A nanobody against an HxlR-type helix-turn-helix protein

The starting design is a 117-residue nanobody with no reliably defined position on its target, an HTH hxlR-type domain-containing protein from Lactobacillaceae. Every structure and binding effect described here is predicted by computation, not measured.

Target: MAIKKYHLGCNYVLSIISGKWKPSIICSLGLEEKRYGQLKKYIEAIYSHDVTDKVLSEQLNQLVHDQIVHRDSFPTIPPKVVYSLTPEGAKLKKILVSMSKFGEQLAESSDDDIELDYSAQDMLREIHTTN

Starting nanobody: QVQLQESGGGLVQAGGSLRLSCAASGSTIDDYIMGWYRQAPGKQRELVAVILDDRTDYADSVKGRFTISRDNAKNTVYLQMDSLRPEDTAVYYCNARPILVFPQQYWGQGTQVTVSS

Predicted complex (target, then binder):
């Protein structure tokens, strides 16, 4: 019997979202429910490279096991599987949004050269780069 | 997916004011970086103002004259435009960008603002 120990509740949450795709999965499903192929397409577009089915399905299944993502299976022809956020997943998405907003503030004040792919900072740069 | 509808455009004399509204449906604006763009005839669409929670920024050409704001209860973003000039004449578009995830942008249909001299 294994007891999972965490120092703080935030350490537990960090373990749930640990995985390259997990924040993107949660935020994508928070916009709308998706079939697996739709989700894979969106993640590949974000990262501009292929995402293996093994890694994506493994992380997606971990989120289902952690009750963050809900998986609906319909016995249609062809078979239909739809993923969505649970109520707890929706709460976690809001936490991730807050973390991202704070991360943008930190990146702005950092002495390091921090580049974010998608941010309000990118919209502000558009203002200053157009006539 | 979020859907955006602008309103409040019209014809106004130079020095006048207008308030544009962008009503959002299908999703809450809390999940988006909201912005106003404008496009004058023959010009490229340009970002005018952006809002992320309490944080705002503006194009230099409109600073001090335009104010972006949001009302989360009404799921609506506003652009208060004061001291209007003929060069502000354009179609104004509301824009939403999802926080965190996508290169996609969502656009309203636009509202015409015409500033006569």
């Amino acid at each position: 019997m294994a007891i999972k120990k965490y120092h703080l509740g935030c350490n537990y949450v960090l373990s749930i979202i640990s995985g390259k795709w997990k924040p993107s999965i949660i935020c994508s499903l928070g916009l709308e429910e998706k079939r697996y192929g739709q989700l894979k397409k969106y993640i590949e577009a974000i990262y501009s490279h292929d995402v293996t089915d093994k890694v994506l399905s493994e992380q997606l299944n971990q989120l289902v096991h952690d009750q963050i993502v809900h998986r609906d299976s319909f016995p249609t022809i062809p078979p239909k599987v739809v993923y969505s956020l649970t109520p707890e997943g929706a709460k976690l998405k809001k936490i991730l949004v807050s973390m991202s907003k704070f991360g943008e503030q930190l990146a702005e004040s950092s002495d390091d050269d921090i580049e974010l792919d998608y941010s309000a900072q990118d919209m502000l740069r558009e203002i200053h780069t157009t006539n | 997916q979020v859907q955006l509808q602008e309103s409040g455009g019209g014809l106004v004399q130079a020095g006048g004011s207008l308030r544009l509204s962008c009503a959002a449906s299908g999703s809450t604006i809390d999940d988006y970086i909201m912005g106003w763009y404008r496009q004058a005839p023959g010009k490229q669409r340009e970002l005018v103002a952006v809002i992320l929670d309490d944080r705002t920024d503006y194009a230099d050409s409109v600073k001090g004259r335009f104010t972006i704001s949001r009302d989360n209860a009404k799921n609506t973003v506003y652009l208060q435009m004061d001291s209007l000039r003929p060069e502000d004449t354009a179609v104004y578009y509301c824009n939403a960008r999802p926080i965190l995830v996508f290169p996609q942008q969502y656009w309203g249909q636009g509202t015409q603002v015409t500033v006569s001299s």

Residues are numbered sequentially along each chain, not by an antibody scheme. Each variant is made from, and compared with, the best design so far, called the working design.

1. Mutating CDR3 Pro103 to Trp leaves the ranking about the same. The indole rests against target Tyr42, Ala45 and Ile46, but covering this patch brings no evident benefit, and proline stays.

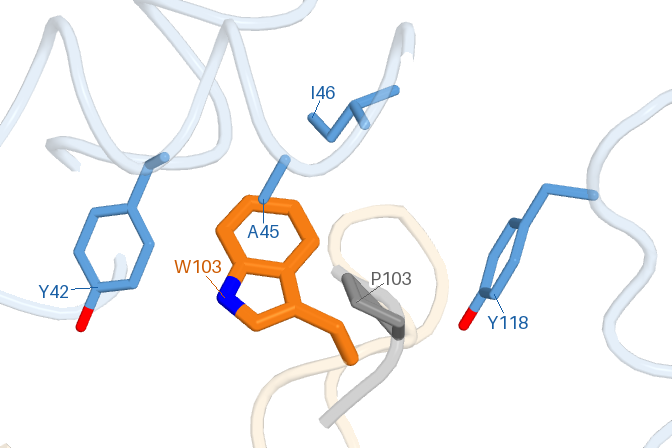
Pro103 to Trp near target Tyr42, Ala45 and Ile46, with the old side chain gray, the new one orange and target residues blue. Only one of the repeated predictions is pictured each time, with dashes for its possible hydrogen bonds; the text counts only contacts that most of the models share.

2. Thr28 to Asp, in CDR1, is predicted to stabilize the complex. The new carboxylate forms a salt bridge with Lys94 on a target helix, a pairing unavailable to neutral threonine that plausibly helps fix the nanobody's orientation. This variant becomes the working design.

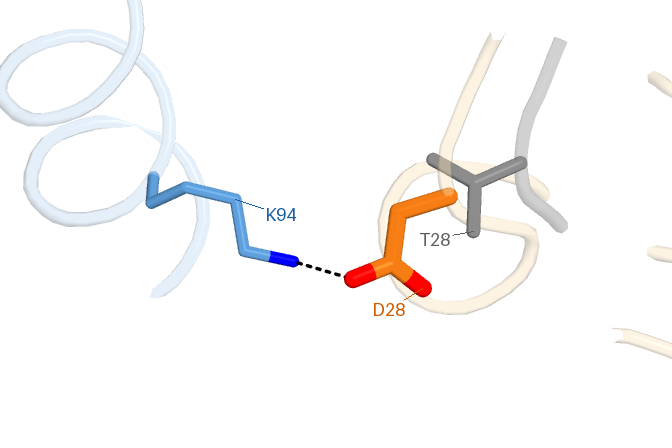
Thr28 to Asp beside target Lys94.

3. With CDR1 Tyr32 changed to Arg, the variant ranks far lower and is discarded. Tyrosine only grazes target Leu31, yet its replacement leaves the binding position uncertain. A positive charge may be unwelcome in a loop that faces target lysines.

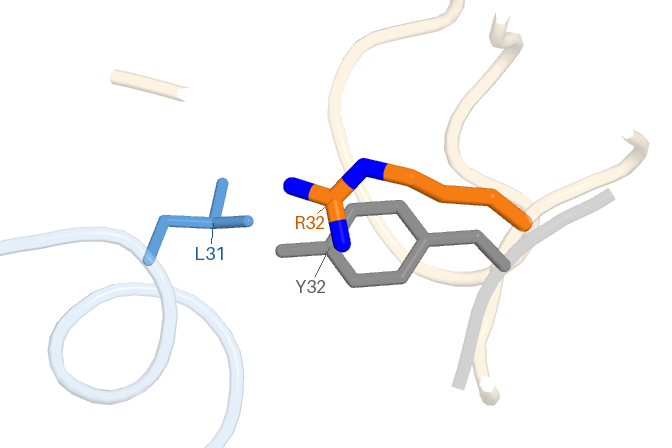
Tyr32 to Arg near target Leu31.

4. Together, Asp31 to Tyr in CDR1, Val50 to Ile in CDR2 and Tyr106 to Asn in CDR3 are expected to reduce affinity sharply. In the working design, Asp31 pairs with target Lys93 and Lys94, Val50 touches target Leu124, and Tyr106 meets target Leu31. The variant has no dependable placement and is dropped. Removing the acid is a plausible cause, though no mutation is tested alone.

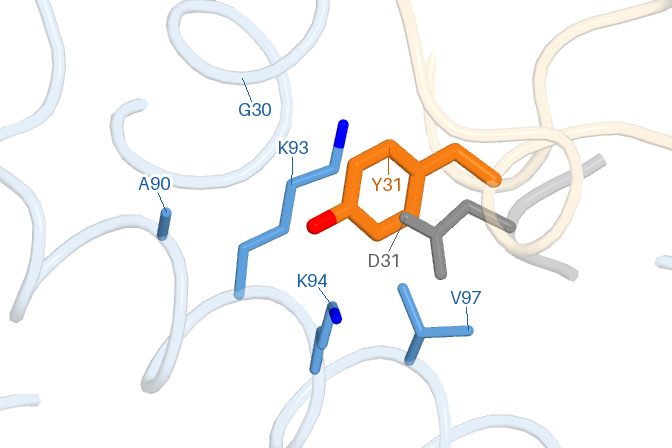
Asp31 to Tyr near target Lys93, Lys94 and Val97.

5. Phe102 to Tyr, in CDR3, makes little difference to the ranking. The ring stays against target Tyr118 and also reaches target Met123, while binder Asp31 loses its salt bridge to target Lys93. The working design is unchanged.

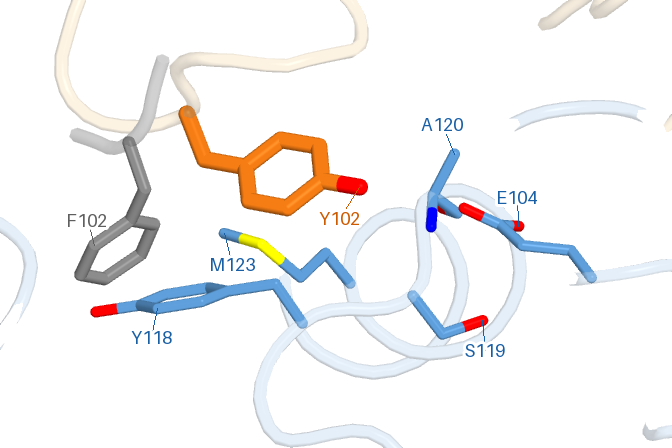
Phe102 to Tyr beside target Tyr118 and Met123.

6. A variant combining Ile33 to Tyr in CDR1, Leu52 to Tyr in CDR2 and Phe102 to Tyr ranks higher. Tyr33 keeps isoleucine's contacts with target Ala120 and Met123, adds Ser119, and hydrogen bonds to Glu104 and the Ala120 backbone. Tyr52 retains target Ala120 but gives up Leu124, and Tyr102 stays on target Tyr118.

In the framework, Tyr37 gains a hydrogen bond to target Glu126 and Leu47 meets target Met123, while binder Val50, Asp57 and Leu100 each shed a contact. Since Tyr102 alone is neutral, the gain probably involves the other mutations, with Tyr33 suited to a site that is partly polar and partly hydrophobic. All three are carried forward.

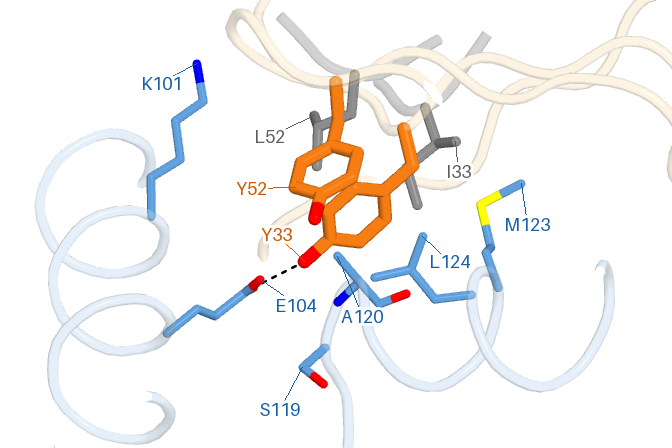
Ile33 to Tyr and Leu52 to Tyr near target Glu104, Ala120, Met123 and Leu124.

7. Arg55 to Lys in CDR2, with Pro98 to Tyr and Leu100 to Lys in CDR3, is predicted to destabilize the complex greatly. Beforehand, Arg55 pairs with target Glu108, Pro98 touches target Leu31, and Leu100 nestles among target Cys27, Leu96 and Val97. Afterward, no clear binding position emerges. Burying lysine in that nonpolar site could be costly, as could losing proline's rigidity. None of the mutations is kept.

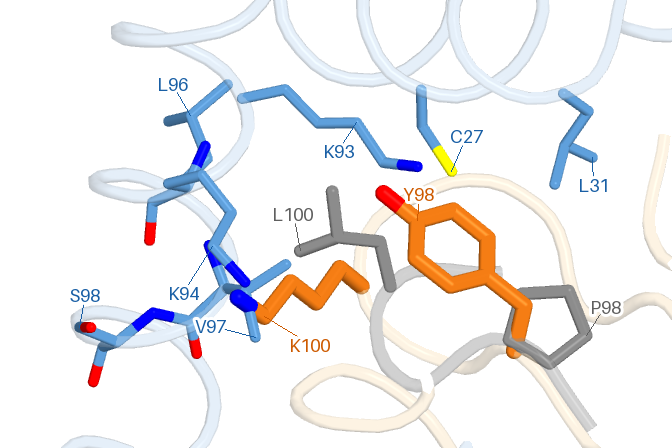
Leu100 to Lys and Pro98 to Tyr, overlaid on the earlier design's pose, near target Cys27, Leu31, Leu96 and Val97.

8. Changing Asp30 to Glu in CDR1 and Asp57 to Thr in CDR2 lowers the ranking. Glu30 preserves a backbone hydrogen bond to target Lys101 but loses the salt bridge. Thr57 stays on target Leu124 and reaches Ile127, giving up the hydrogen bond to His128. Either polar loss may matter, and a renewed contact between binder Leu100 and target Ser100 does not compensate. Both aspartates remain.

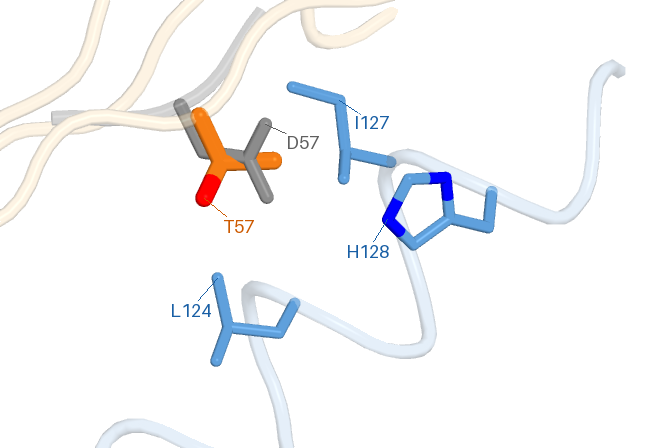
Asp57 to Thr near target Leu124, Ile127 and His128.

9. Tyr32 to Leu in CDR1, paired with Leu100 to Ala in CDR3, is expected to enhance affinity greatly. Leu32 has no persistent target contact, and Ala100 keeps target Cys27 while releasing Leu96 and Val97. Binder Val50 now meets target Ile127, and Val101 meets target Ser28. Meanwhile Asp30 loses its salt bridge to target Lys101, and Tyr33 loses target Met123 and its hydrogen bond to Ala120.

These contacts do not explain so large a gain. Smaller side chains may let the loops settle more comfortably, but neither mutation can be credited separately. The pair enters the working design.

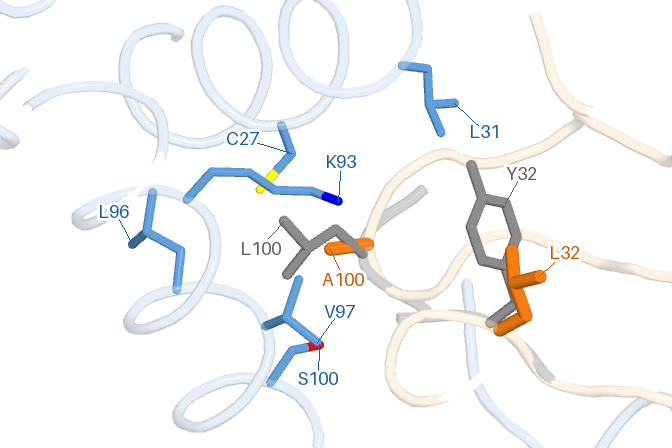
Leu100 to Ala and Tyr32 to Leu near target Cys27, Leu31, Leu96 and Val97.

10. The ranking hardly moves when CDR3 Tyr102 becomes Ala. Alanine still touches target Tyr118, and its backbone hydrogen bonds to target Tyr42, while binder Asp53 loses packing against target Lys101. The ring appears dispensable, but the working design retains it.

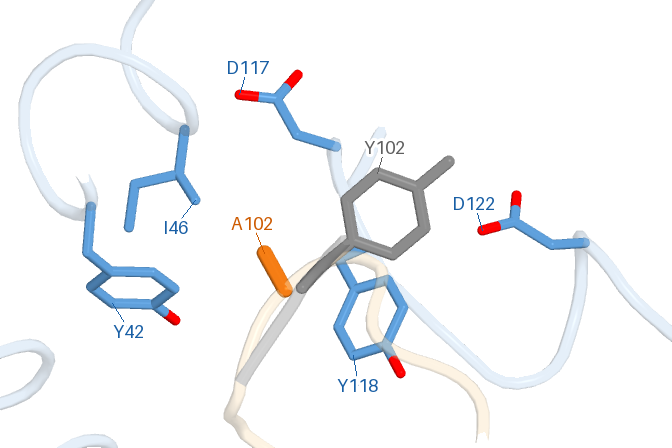
Tyr102 to Ala near target Tyr42 and Tyr118.

11. Asp57 to Leu, in CDR2, is predicted to destabilize the complex and is set aside. Leucine lies against target Ala120, Gln121 and Leu124 but, like threonine earlier, forfeits the hydrogen bond to His128. Binder Tyr33 regains target Met123, while Gln1 and Val50 lose their links to target Leu31 and Ile127, respectively. A polar partner for the histidine seems worth more than added hydrophobic surface.

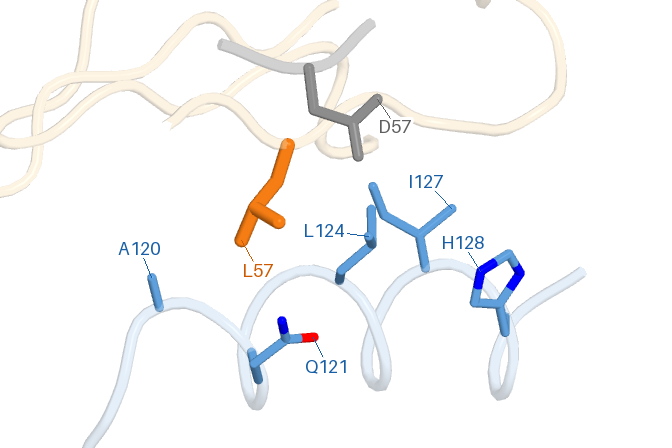
Asp57 to Leu near target Ala120, Gln121, Leu124 and His128.

12. Replacing CDR3 Ile99 with Met yields a similar ranking. Both side chains lie against target Val97 and Lys101, suggesting that either hydrophobic shape fits. Binder Asp53 loses its salt bridge to target Lys101, and Val101 leaves target Ser28, at no evident cost. Isoleucine stays.

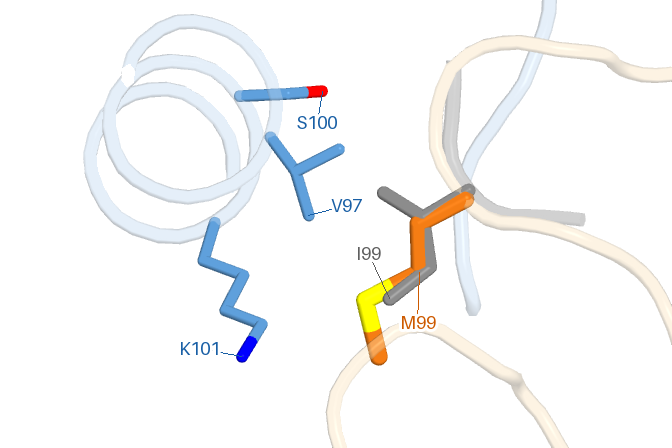
Ile99 to Met beside target Val97 and Lys101.

13. Returning CDR3 Tyr102 to Phe has no appreciable effect on predicted affinity. Contact with target Tyr118 persists, and the backbone hydrogen bonds to target Tyr42, as with alanine. The hydroxyl seems to matter little, and the working design stands.

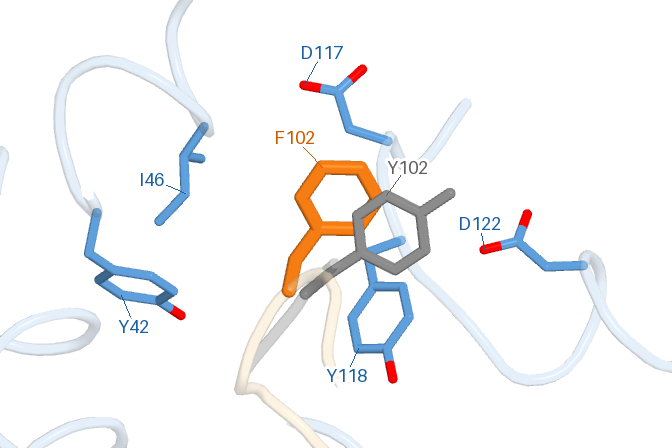
Tyr102 to Phe near target Tyr42 and Tyr118.

14. The CDR1 pair Asp30 to Gln and Tyr33 to Met ranks lower and is not adopted. Gln30 keeps the backbone hydrogen bond to target Lys101. Met33 touches target Ala120 and Met123 but loses Ser119 and the hydrogen bond to Glu104, which binder Tyr102 takes up. Binder Val50 and Val101 also slip from target Ile127 and Ser28, respectively. Losing Tyr33 is a likely cause, though removing the charge at position 30 may contribute.

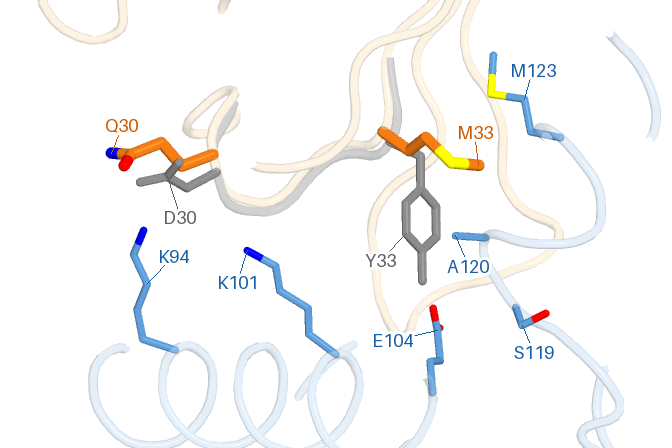
Tyr33 to Met and Asp30 to Gln near target Lys101, Glu104, Ala120 and Met123.

15. Asp28 to Glu in CDR1, with Ile99 to Asn and Pro103 to Leu in CDR3, is expected to reduce affinity severely. In the working design, Asp28 pairs with target Lys94, Ile99 covers target Val97 and Lys101, and Pro103 just brushes target Ile46. The variant cannot be placed with confidence and is discarded. Polar asparagine may suit position 99 poorly, given that methionine is tolerated, but the effects are not separated.

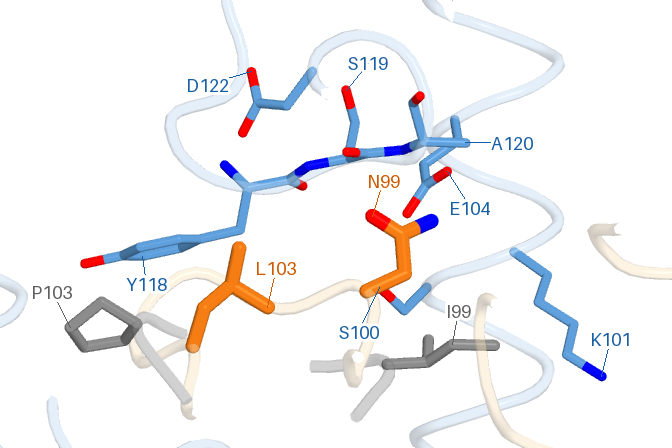
Ile99 to Asn and Pro103 to Leu, overlaid on the earlier design's pose, near target Lys101, Glu104 and Tyr118.

16. With CDR1 Gly26 mutated to Phe, the variant ranks about level. Glycine skims target Leu31, whereas the ring finds no lasting partner, and binder Gln1 loses its backbone hydrogen bond to that leucine. Glycine is retained.

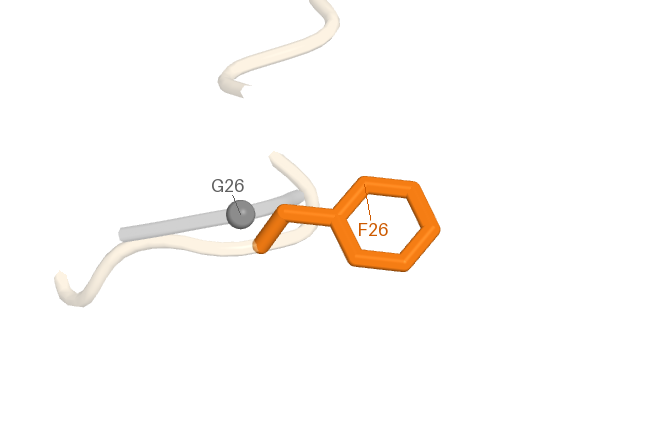
Gly26 to Phe, with no target residue close enough to be drawn.

The best design overall is variant 9, which ranks far higher than the start and has a confidently predicted interface. It carries Thr28 to Asp, Tyr32 to Leu, Ile33 to Tyr, Leu52 to Tyr, Leu100 to Ala and Phe102 to Tyr.

Final nanobody: QVQLQESGGGLVQAGGSLRLSCAASGSDIDDLYMGWYRQAPGKQRELVAVIYDDRTDYADSVKGRFTISRDNAKNTVYLQMDSLRPEDTAVYYCNARPIAVYPQQYWGQGTQVTVSS

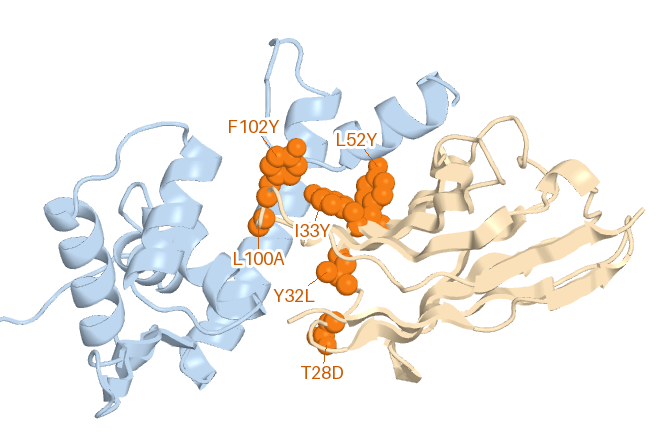
The final complex, with the target pale blue, the binder pale orange and side chains that differ from the start shown as orange spheres.

Against this target, the predictions favor acids facing the lysine-rich helix: binder Asp28 at target Lys94, Asp31 at Lys93 and Lys94, and Asp53 at Lys101. Binder Arg55 and Arg97 complement target Glu108 and Glu126. Along the target's C-terminal stretch, binder Leu47, Val50 and Tyr52 supply nonpolar surface, while Tyr33, Tyr37 and Asp57 hydrogen bond to target Glu104, Glu126 and His128, respectively.

In CDR3, the predictions favor a hydrophobic residue at 99 and nonpolar Pro98, Ala100 and Val101 around target Cys27 and Leu31, with Ala100 accompanied by Leu32 in CDR1. Binder position 102 is permissive, and bulk at 26 or 103 offers no gain. They disfavor arginine at 32 and leucine at 57 and, less certainly because these come only in combinations, lysine at 100, asparagine at 99 and the loss of Asp31 or Tyr33.